A helical minibinder against elongation factor P

The surface this binder covered was a patch of strands and loops on elongation factor P from Spirochaetota, where tyrosines, a leucine and a methionine lay among polar side chains and exposed backbone. The binder, 64 residues long, rested two helices against it.

Here is the target: MIKAGAIEKGHCLLIKGDPYLVTEREFVNPGKGAAFSRVKLKNLKTGQVLKETIKTSETVEEADVYDRQVQYLYQDGEAVHVMDTDTYEQFEVPMAGLEEKLQYIKEGETYTLVIWNEQPIDIKLPTKIVYEVTEAPDAVKGDTVTGATKMVTIETGVQVKVPIFIKTGERIMVNTETGEYVERVNS

And here is the starting design: QEEAEIQLRRLMRAFMRILRAFRFAKKSGNKPKPKHLFRQLIRIFRQFMELKRKRRAARRRRRQ

Predicted complex (target, then binder):
Amino acid sequence: MIKAGAIEKGHCLLIKGDPYLVTEREFVNPGKGAAFSRVKLKNLKTGQVLKETIKTSETVEEADVYDRQVQYLYQDGEAVHVMDTDTYEQFEVPMAGLEEKLQYIKEGETYTLVIWNEQPIDIKLPTKIVYEVTEAPDAVKGDTVTGATKMVTIETGVQVKVPIFIKTGERIMVNTETGEYVERVNS
Amino acid sequence: QEEAEIQLRRLMRAFMRILRAFRFAKKSGNKPKPKHLFRQLIRIFRQFMELKRKRRAARRRRRQ
Repeated sequence: MIKAGAIEKGHCLLIKGDPYLVTEREFVNPGKGAAFSRVKLKNLKTGQVLKETIKTSETVEEADVYDRQVQYLYQDGEAVHVMDTDTYEQFEVPMAGLEEKLQYIKEGETYTLVIWNEQPIDIKLPTKIVYEVTEAPDAVKGDTVTGATKMVTIETGVQVKVPIFIKTGERIMVNTETGEYVERVNS
Repeated sequence: QEEAEIQLRRLMRAFMRILRAFRFAKKSGNKPKPKHLFRQLIRIFRQFMELKRKRRAARRRRRQ
């Protein structure tokens, strides 16, 4: 339990059964009536943003949240299996809610595992990752449409819409949050 | 030393879990990731051997 007057950016709070990260904090002392803490919160399970105003004398439960640096091992139909890069401790992260971002996981990368109450709840990927293109349709000779796009397959098996000049064997940067092509990476 | 032994056991456990998943995917012929599992086996084996090498070197330094 923590008093609202002691809440700071970076604290994790338990609100209505969910873990929230304090992303912004403002202390308000109006001179008349109770002092308040205004906080901006991010739900660590859903990403939903919440704004709360809490009297500084009230108490709020802290959420037991911490991060681990992990490498991806494999996934089955129910869970993603990861391993702490320092301790080699292994964790299973439920697949539910992660299906879209898991399509972008690449071997050899290190990710951030978010743990709440000793339970893995999320895997954070870098916003942009470079992938090799493993399959790309050949461009038709005489194709003159400026801005033309095509679907290619990257090394993870995901299809990405790219400019028609992208060829098999090339490397591309992809935004892992939107699934969109960012740029071709030379070398 | 005790920490290194725990880490080696954890790496071997990860290896065996991935190996089991690889054998299942190979037998079933329906999983799209057998080559990913194989690359992970190689990666884990390299991590295991490197830690084992570091432990051996540390033991020699203590005897000197």

Nothing was measured: every structure was modelled, and each effect on binding was a computational judgement of the modelled interface. A script chose the swaps and made each mutant from the best design so far, which we will call the reference.

1. We begin with R10N and Q47H. On the binder's first helix, R10 lay against target Y88 and E89 and hydrogen-bonded with the backbone of T87 and with Q90; on the second, Q47 hydrogen-bonded to target Q71. The pair left the binder's predicted hold about as it was, and the reference stayed. N10 reproduced the arginine's contacts, suggesting that a long, charged side chain was dispensable there. H47 kept the bond to Q71 and reached Y88, while binder Q40 lost its bonds to the target backbone.

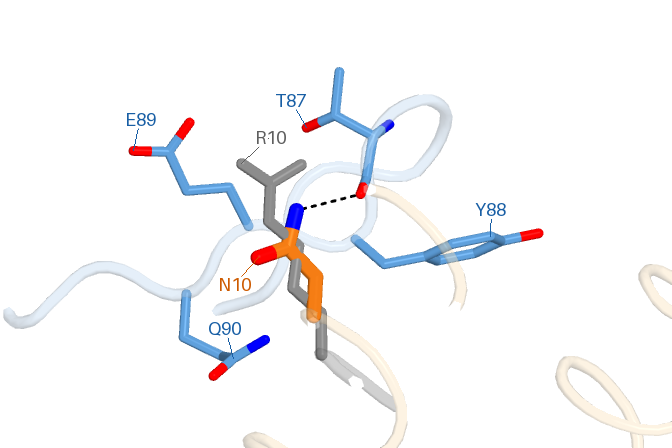
R10N beside target T87, Y88, E89 and Q90, with the old side chain gray, the new one orange and the target's residues blue. The close-ups each come from a single predicted structure, whose polar contacts are dashed; only those that persist from model to model count as bonds in the text.

2. Next came R43H and I44W, neighbours on the second helix. R43 had rested against target Q71 and G108, and I44 against M83. Carrying these swaps, the binder was predicted to bind far worse than the reference. No reliable placement emerged, so we have no new contacts to read. Tryptophan may have crowded M83, or histidine may have lacked arginine's reach.

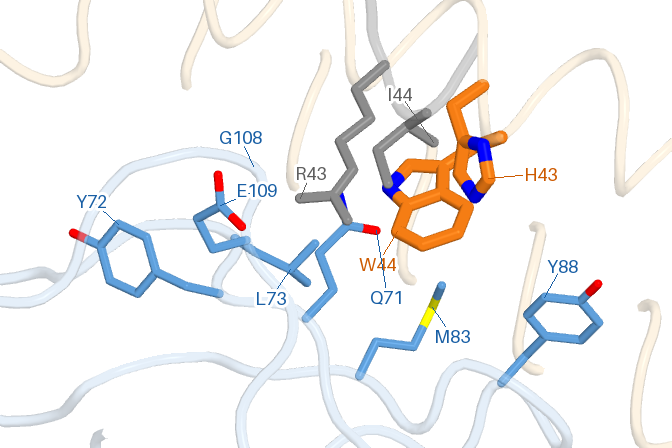
R43H and I44W, with target Q71, L73, M83, Y88 and G108.

3. L11F and A21F put aromatic rings on the first helix, where L11 had nestled against target M83 and Y88, and A21 against Y74. What followed for predicted binding was severe impairment. The model could not settle on a complex. Both sites already touched the target, so there may have been little room for a ring at one or both.

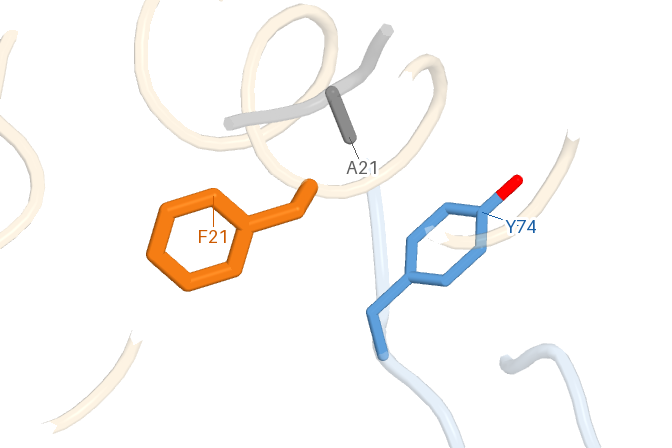
A21F beside target Y74, with the mutant laid onto the earlier design's pose.

4. R17G and R43M replaced an arginine on each helix. R17 only grazed target Y74 and Q90, while R43 lay on Q71 and G108. Introducing the pair lowered predicted binding, and the binder's position became uncertain. Glycine tends to loosen a helix, and methionine lacks arginine's charge and hydrogen-bond donors; either could have been responsible.

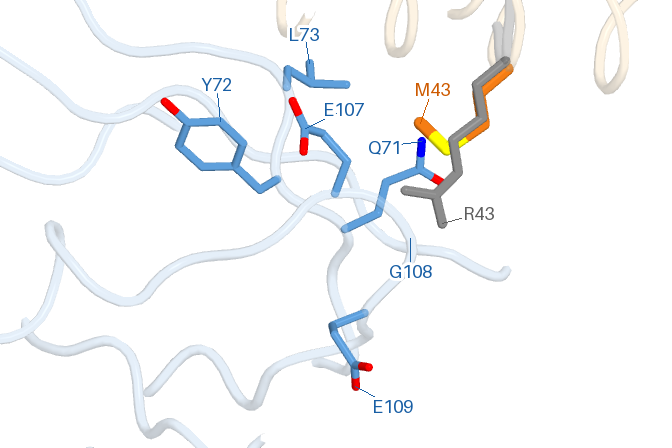
R43M near target Q71, E107 and G108, with the mutant laid onto the earlier design's pose.

5. L11I and A21L revisited the binder's contacts with target M83 and Y88 at position 11, and with Y74 at position 21. Under these swaps, computed affinity moved sharply downward, with no dependable pose. Isoleucine is the same size as leucine but branches closer to the backbone, so shape may have mattered at 11. Equally, leucine may have been too large at 21.

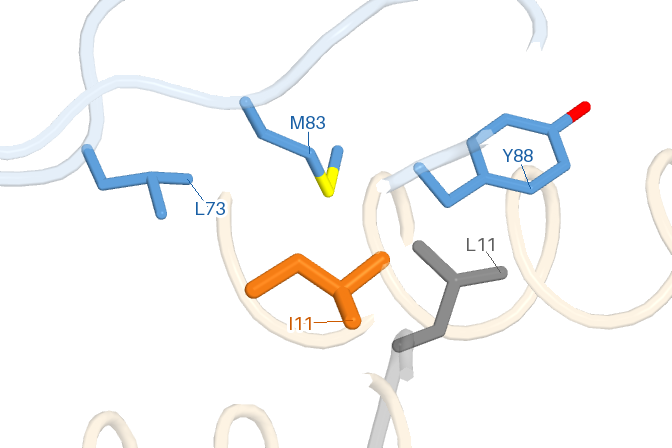
L11I with target L73, M83 and Y88.

6. L11A and A14G trimmed the first helix, where L11 met target M83 and Y88 and A14 met Q90. In silico, this mutant's affinity declined steeply relative to the reference. Its docking was unresolved. Plausibly, alanine left a gap in the hydrophobic contact, glycine weakened the helix, or both.

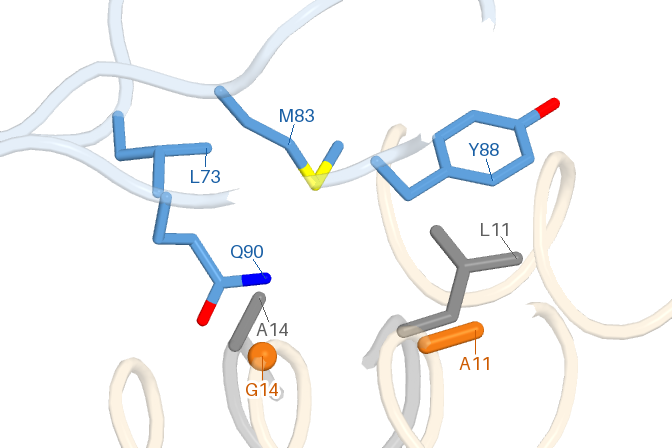
L11A and A14G near target L73, M83, Y88 and Q90, with the mutant laid onto the earlier design's pose.

7. Now consider A4V and I18T, both on the first helix. A4 had no lasting contact with the target, whereas I18 leaned on target L73 and Y74. These swaps left the predicted hold tighter, and the mutant became the reference. V4 still made no regular contact, and T18 only brushed L73 and Y74. Binder I44 gained contact with L73, while Q40 lost its bonds to the backbone of Y72 and L73. A smaller residue at 18 may have let the helices settle differently, but the contacts do not clearly explain the gain, and neither swap was tested alone.

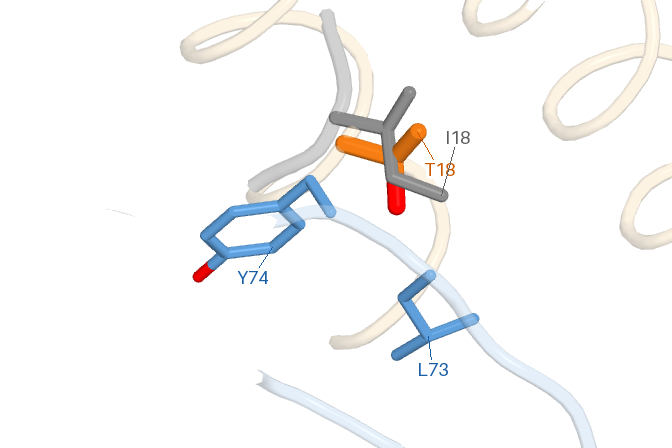
I18T beside target L73 and Y74.

8. In that new reference, R17 rested on target Y74 and T18 skimmed L73 and Y74; the next swaps were R17F and T18R. Carrying them, the binder was expected to bind much worse, and it could not be placed with any certainty. A long, charged arginine may have fitted poorly beside these largely hydrophobic target residues, though the ring at 17 could also have interfered.

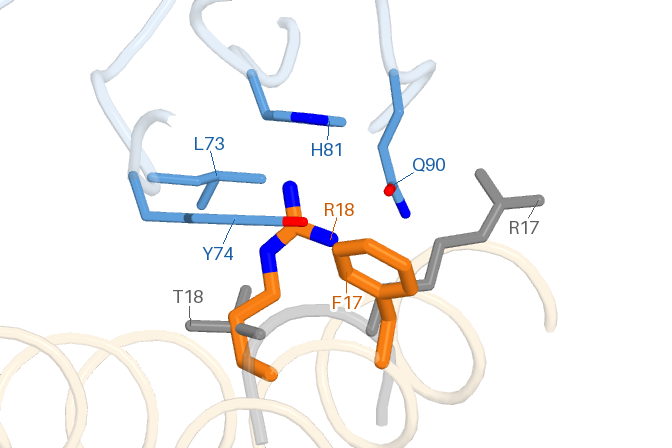
R17F and T18R, with target L73, Y74, H81 and Q90.

9. The binder was then changed by L11Y and A21L, at the leucine touching target M83 and Y88 and the alanine touching Y74. The computed consequence was a large impairment, without a trustworthy pose. Crowding was again plausible. Position 21 was only ever changed together with 11, however, so its own tolerance remained unknown.

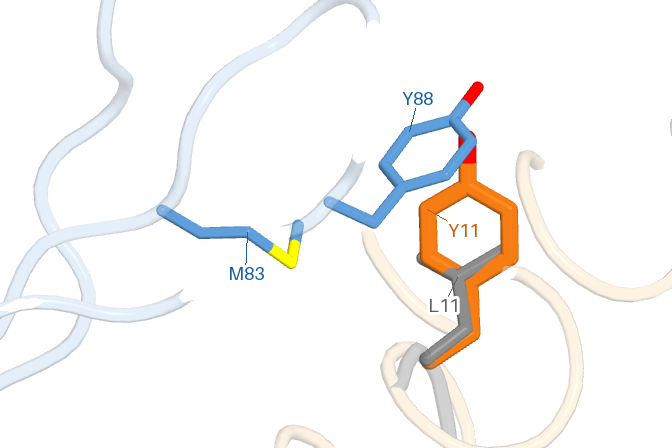
L11Y near target M83 and Y88, with the mutant laid onto the earlier design's pose.

10. R10G and L37F involved both helices. R10 had engaged the target from T87 to Q90, and L37 had lain on Y74. Introducing them greatly lowered predicted binding, and no convincing complex formed in the model. Unlike asparagine, glycine has no side chain to bond with the T87 backbone or cover Y88. Phenylalanine might also have crowded Y74.

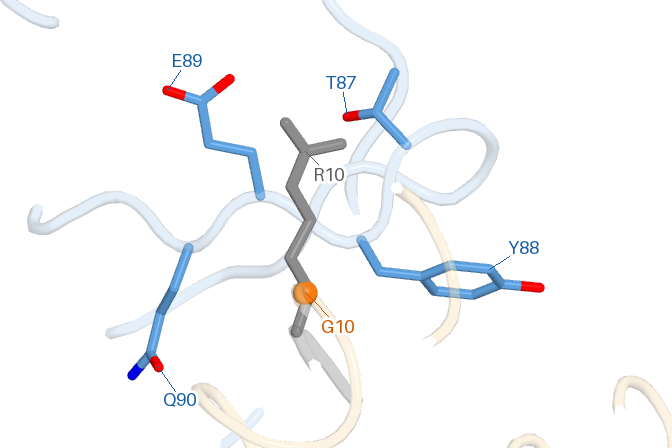
R10G with target T87, Y88, E89 and Q90.

11. L11F returned, now with R13Q. L11 sat against target M83 and Y88, while R13 made only glancing contact with Q90. Under this pair, modelled affinity fell a long way, and the binding arrangement was unclear. Since R13 contributed so little contact, position 11 was the likelier cause. Every mutant that replaced this leucine fared far worse, suggesting a closely fitted site, although each carried a second swap.

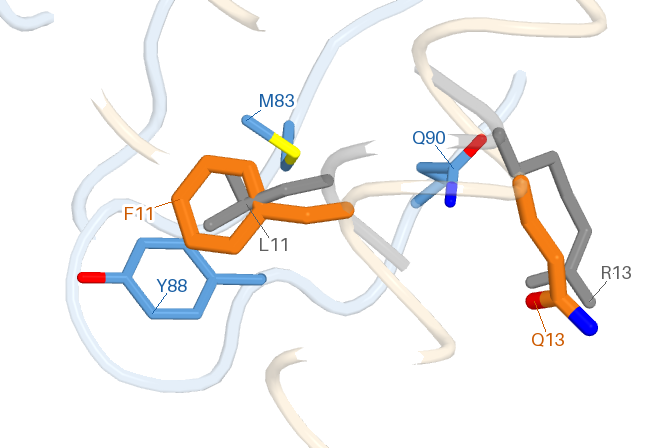
L11F and R13Q, with target M83, Y88 and Q90.

12. R10N was next paired with T18W. R10 had bonded with target T87 and Q90 and touched Y88 and E89; T18 had lightly met L73 and Y74. In silico, affinity dropped far below that of the reference, leaving no credible pose. Because asparagine had been tolerated in the first mutant, suspicion fell on tryptophan. Like arginine before it, it was probably too large for position 18.

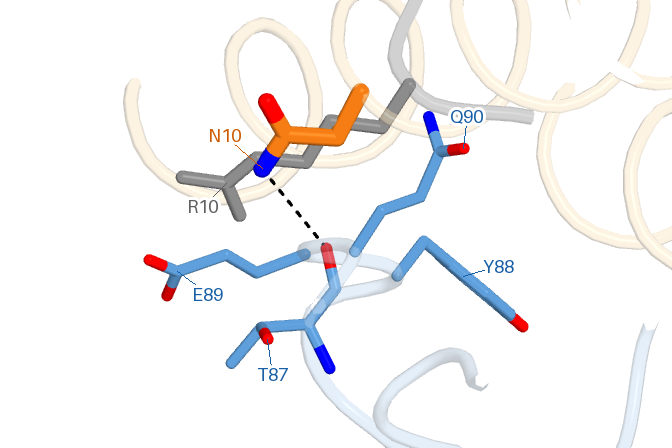
R10N beside target T87, Y88, E89 and Q90.

13. Another mutant combined R10N with Q40V. R10 held its usual contacts along target T87 to Q90, and Q40, on the second helix, now lay against Y72. The swaps tightened the predicted hold, and this mutant took over as the reference. N10 preserved the arginine's contacts, and V40 settled on L73. Binder Q7 gained contact with T87, and P32, in the connecting loop, with Y74 and Q75, while R17, R39 and R43 each gave up some packing. A compact, nonpolar valine plausibly suited L73 better than a glutamine that had already lost its backbone bonds, but the gain belonged to the pair.

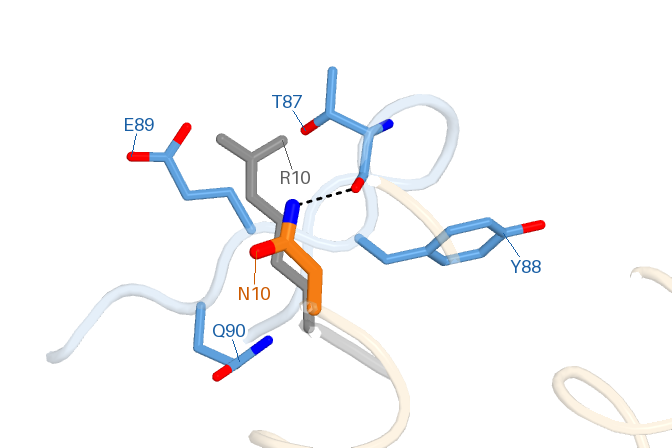
R10N and the neighbouring target residues T87, Y88, E89 and Q90.

14. Q7M and R43I exchanged polar side chains for hydrophobic ones. Q7 had hydrogen-bonded to the backbone of target D86 and touched T87 and Y88; R43 by now bonded to Q71 and the backbone of Y72. Carrying these swaps, the binder was predicted to bind worse than the reference. M7 touched only Y88, I43 lay on L73, and the binder shifted. N10 lost its hold on T87, E89 and Q90, which new contacts, including a salt bridge from binder K31 to target E78, apparently failed to offset. The lost hydrogen bonds had probably helped keep the helices in register.

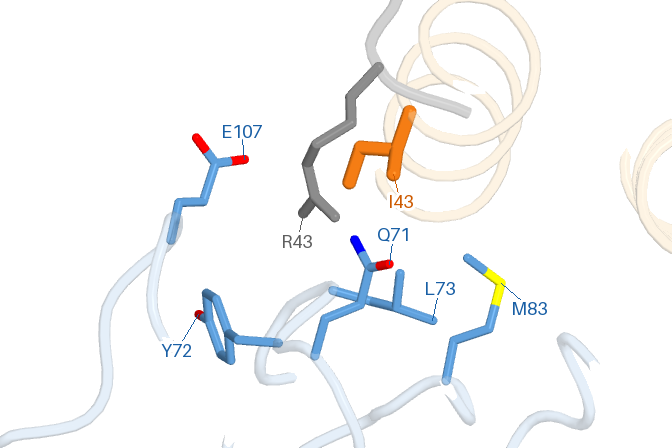
R43I with target Q71, Y72, L73, M83 and E107.

15. E3R and R63G changed the binder near its two ends, where neither original residue made sustained contact with the target. For predicted binding, there was essentially no net effect, and the reference was kept. R3 formed a salt bridge with target D86, and G63 stayed clear of the interface. An exposed charge pair competes with water, which may be why it added so little.

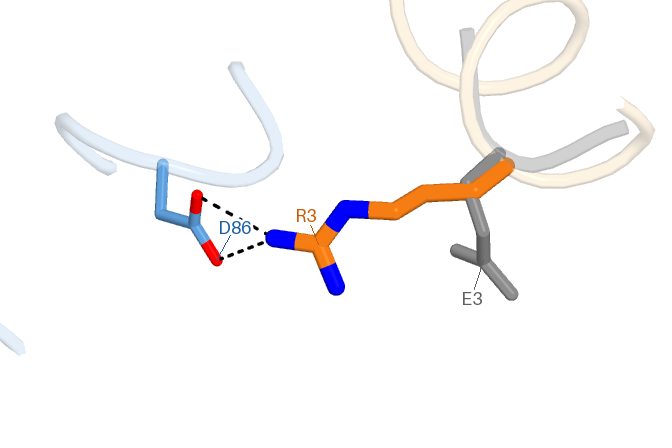
E3R beside target D86.

16. F48Y and L51Q lay farther along the second helix. F48 had no persistent target contact, and L51 just reached target Y88. Introducing them left predicted binding intact, and the reference was unchanged. Y48 stayed off the target, Q51 touched and hydrogen-bonded to Y88, and binder Q47 bonded to Q71. These additions at the rim may simply have replaced bonds to water.

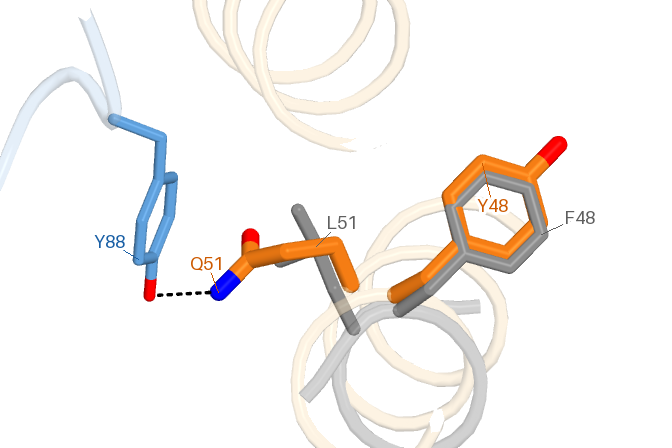
L51Q and F48Y, with target Y88.

The best design overall was therefore mutant 13, which carried A4V, R10N, I18T and Q40V. It was predicted to bind far better than the start, with a confidently modelled interface.

Here is its sequence: QEEVEIQLRNLMRAFMRTLRAFRFAKKSGNKPKPKHLFRVLIRIFRQFMELKRKRRAARRRRRQ

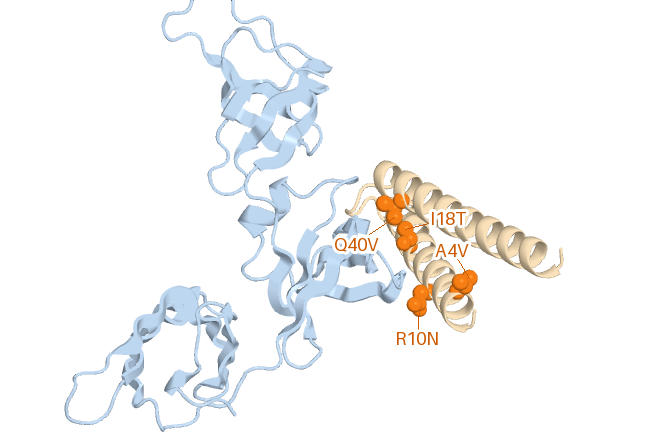
The whole final complex, with the target pale blue, the binder pale orange and side chains that differ from the start as orange spheres.

So what did this target want, bearing in mind that the swaps always came in pairs? The predictions favored a closely fitted hydrophobic centre: binder L11 against target M83 and Y88, V40 against L73, and L37 and the loop's P32 against Y74. They favored small side chains along the first helix, with A14 facing Q90, and T18 and A21 facing Y74.

Around that centre, they favored hydrogen-bonding side chains. Binder Q7 and N10 held the backbone of target D86 and T87, with arginine also serving at 10. R43 held Q71 and the backbone of Y72, and H36 held E107 and the backbone of L73.

The predictions went against mutants that replaced L11 or R43, put glycine into the contacting stretch of the first helix, or added bulk at 18, 21, 37 or 44. Extra polar contacts at the rim brought no clear predicted benefit. What they favored was compact packing in the middle, with the hydrogen bonds to the target's backbone preserved on either side.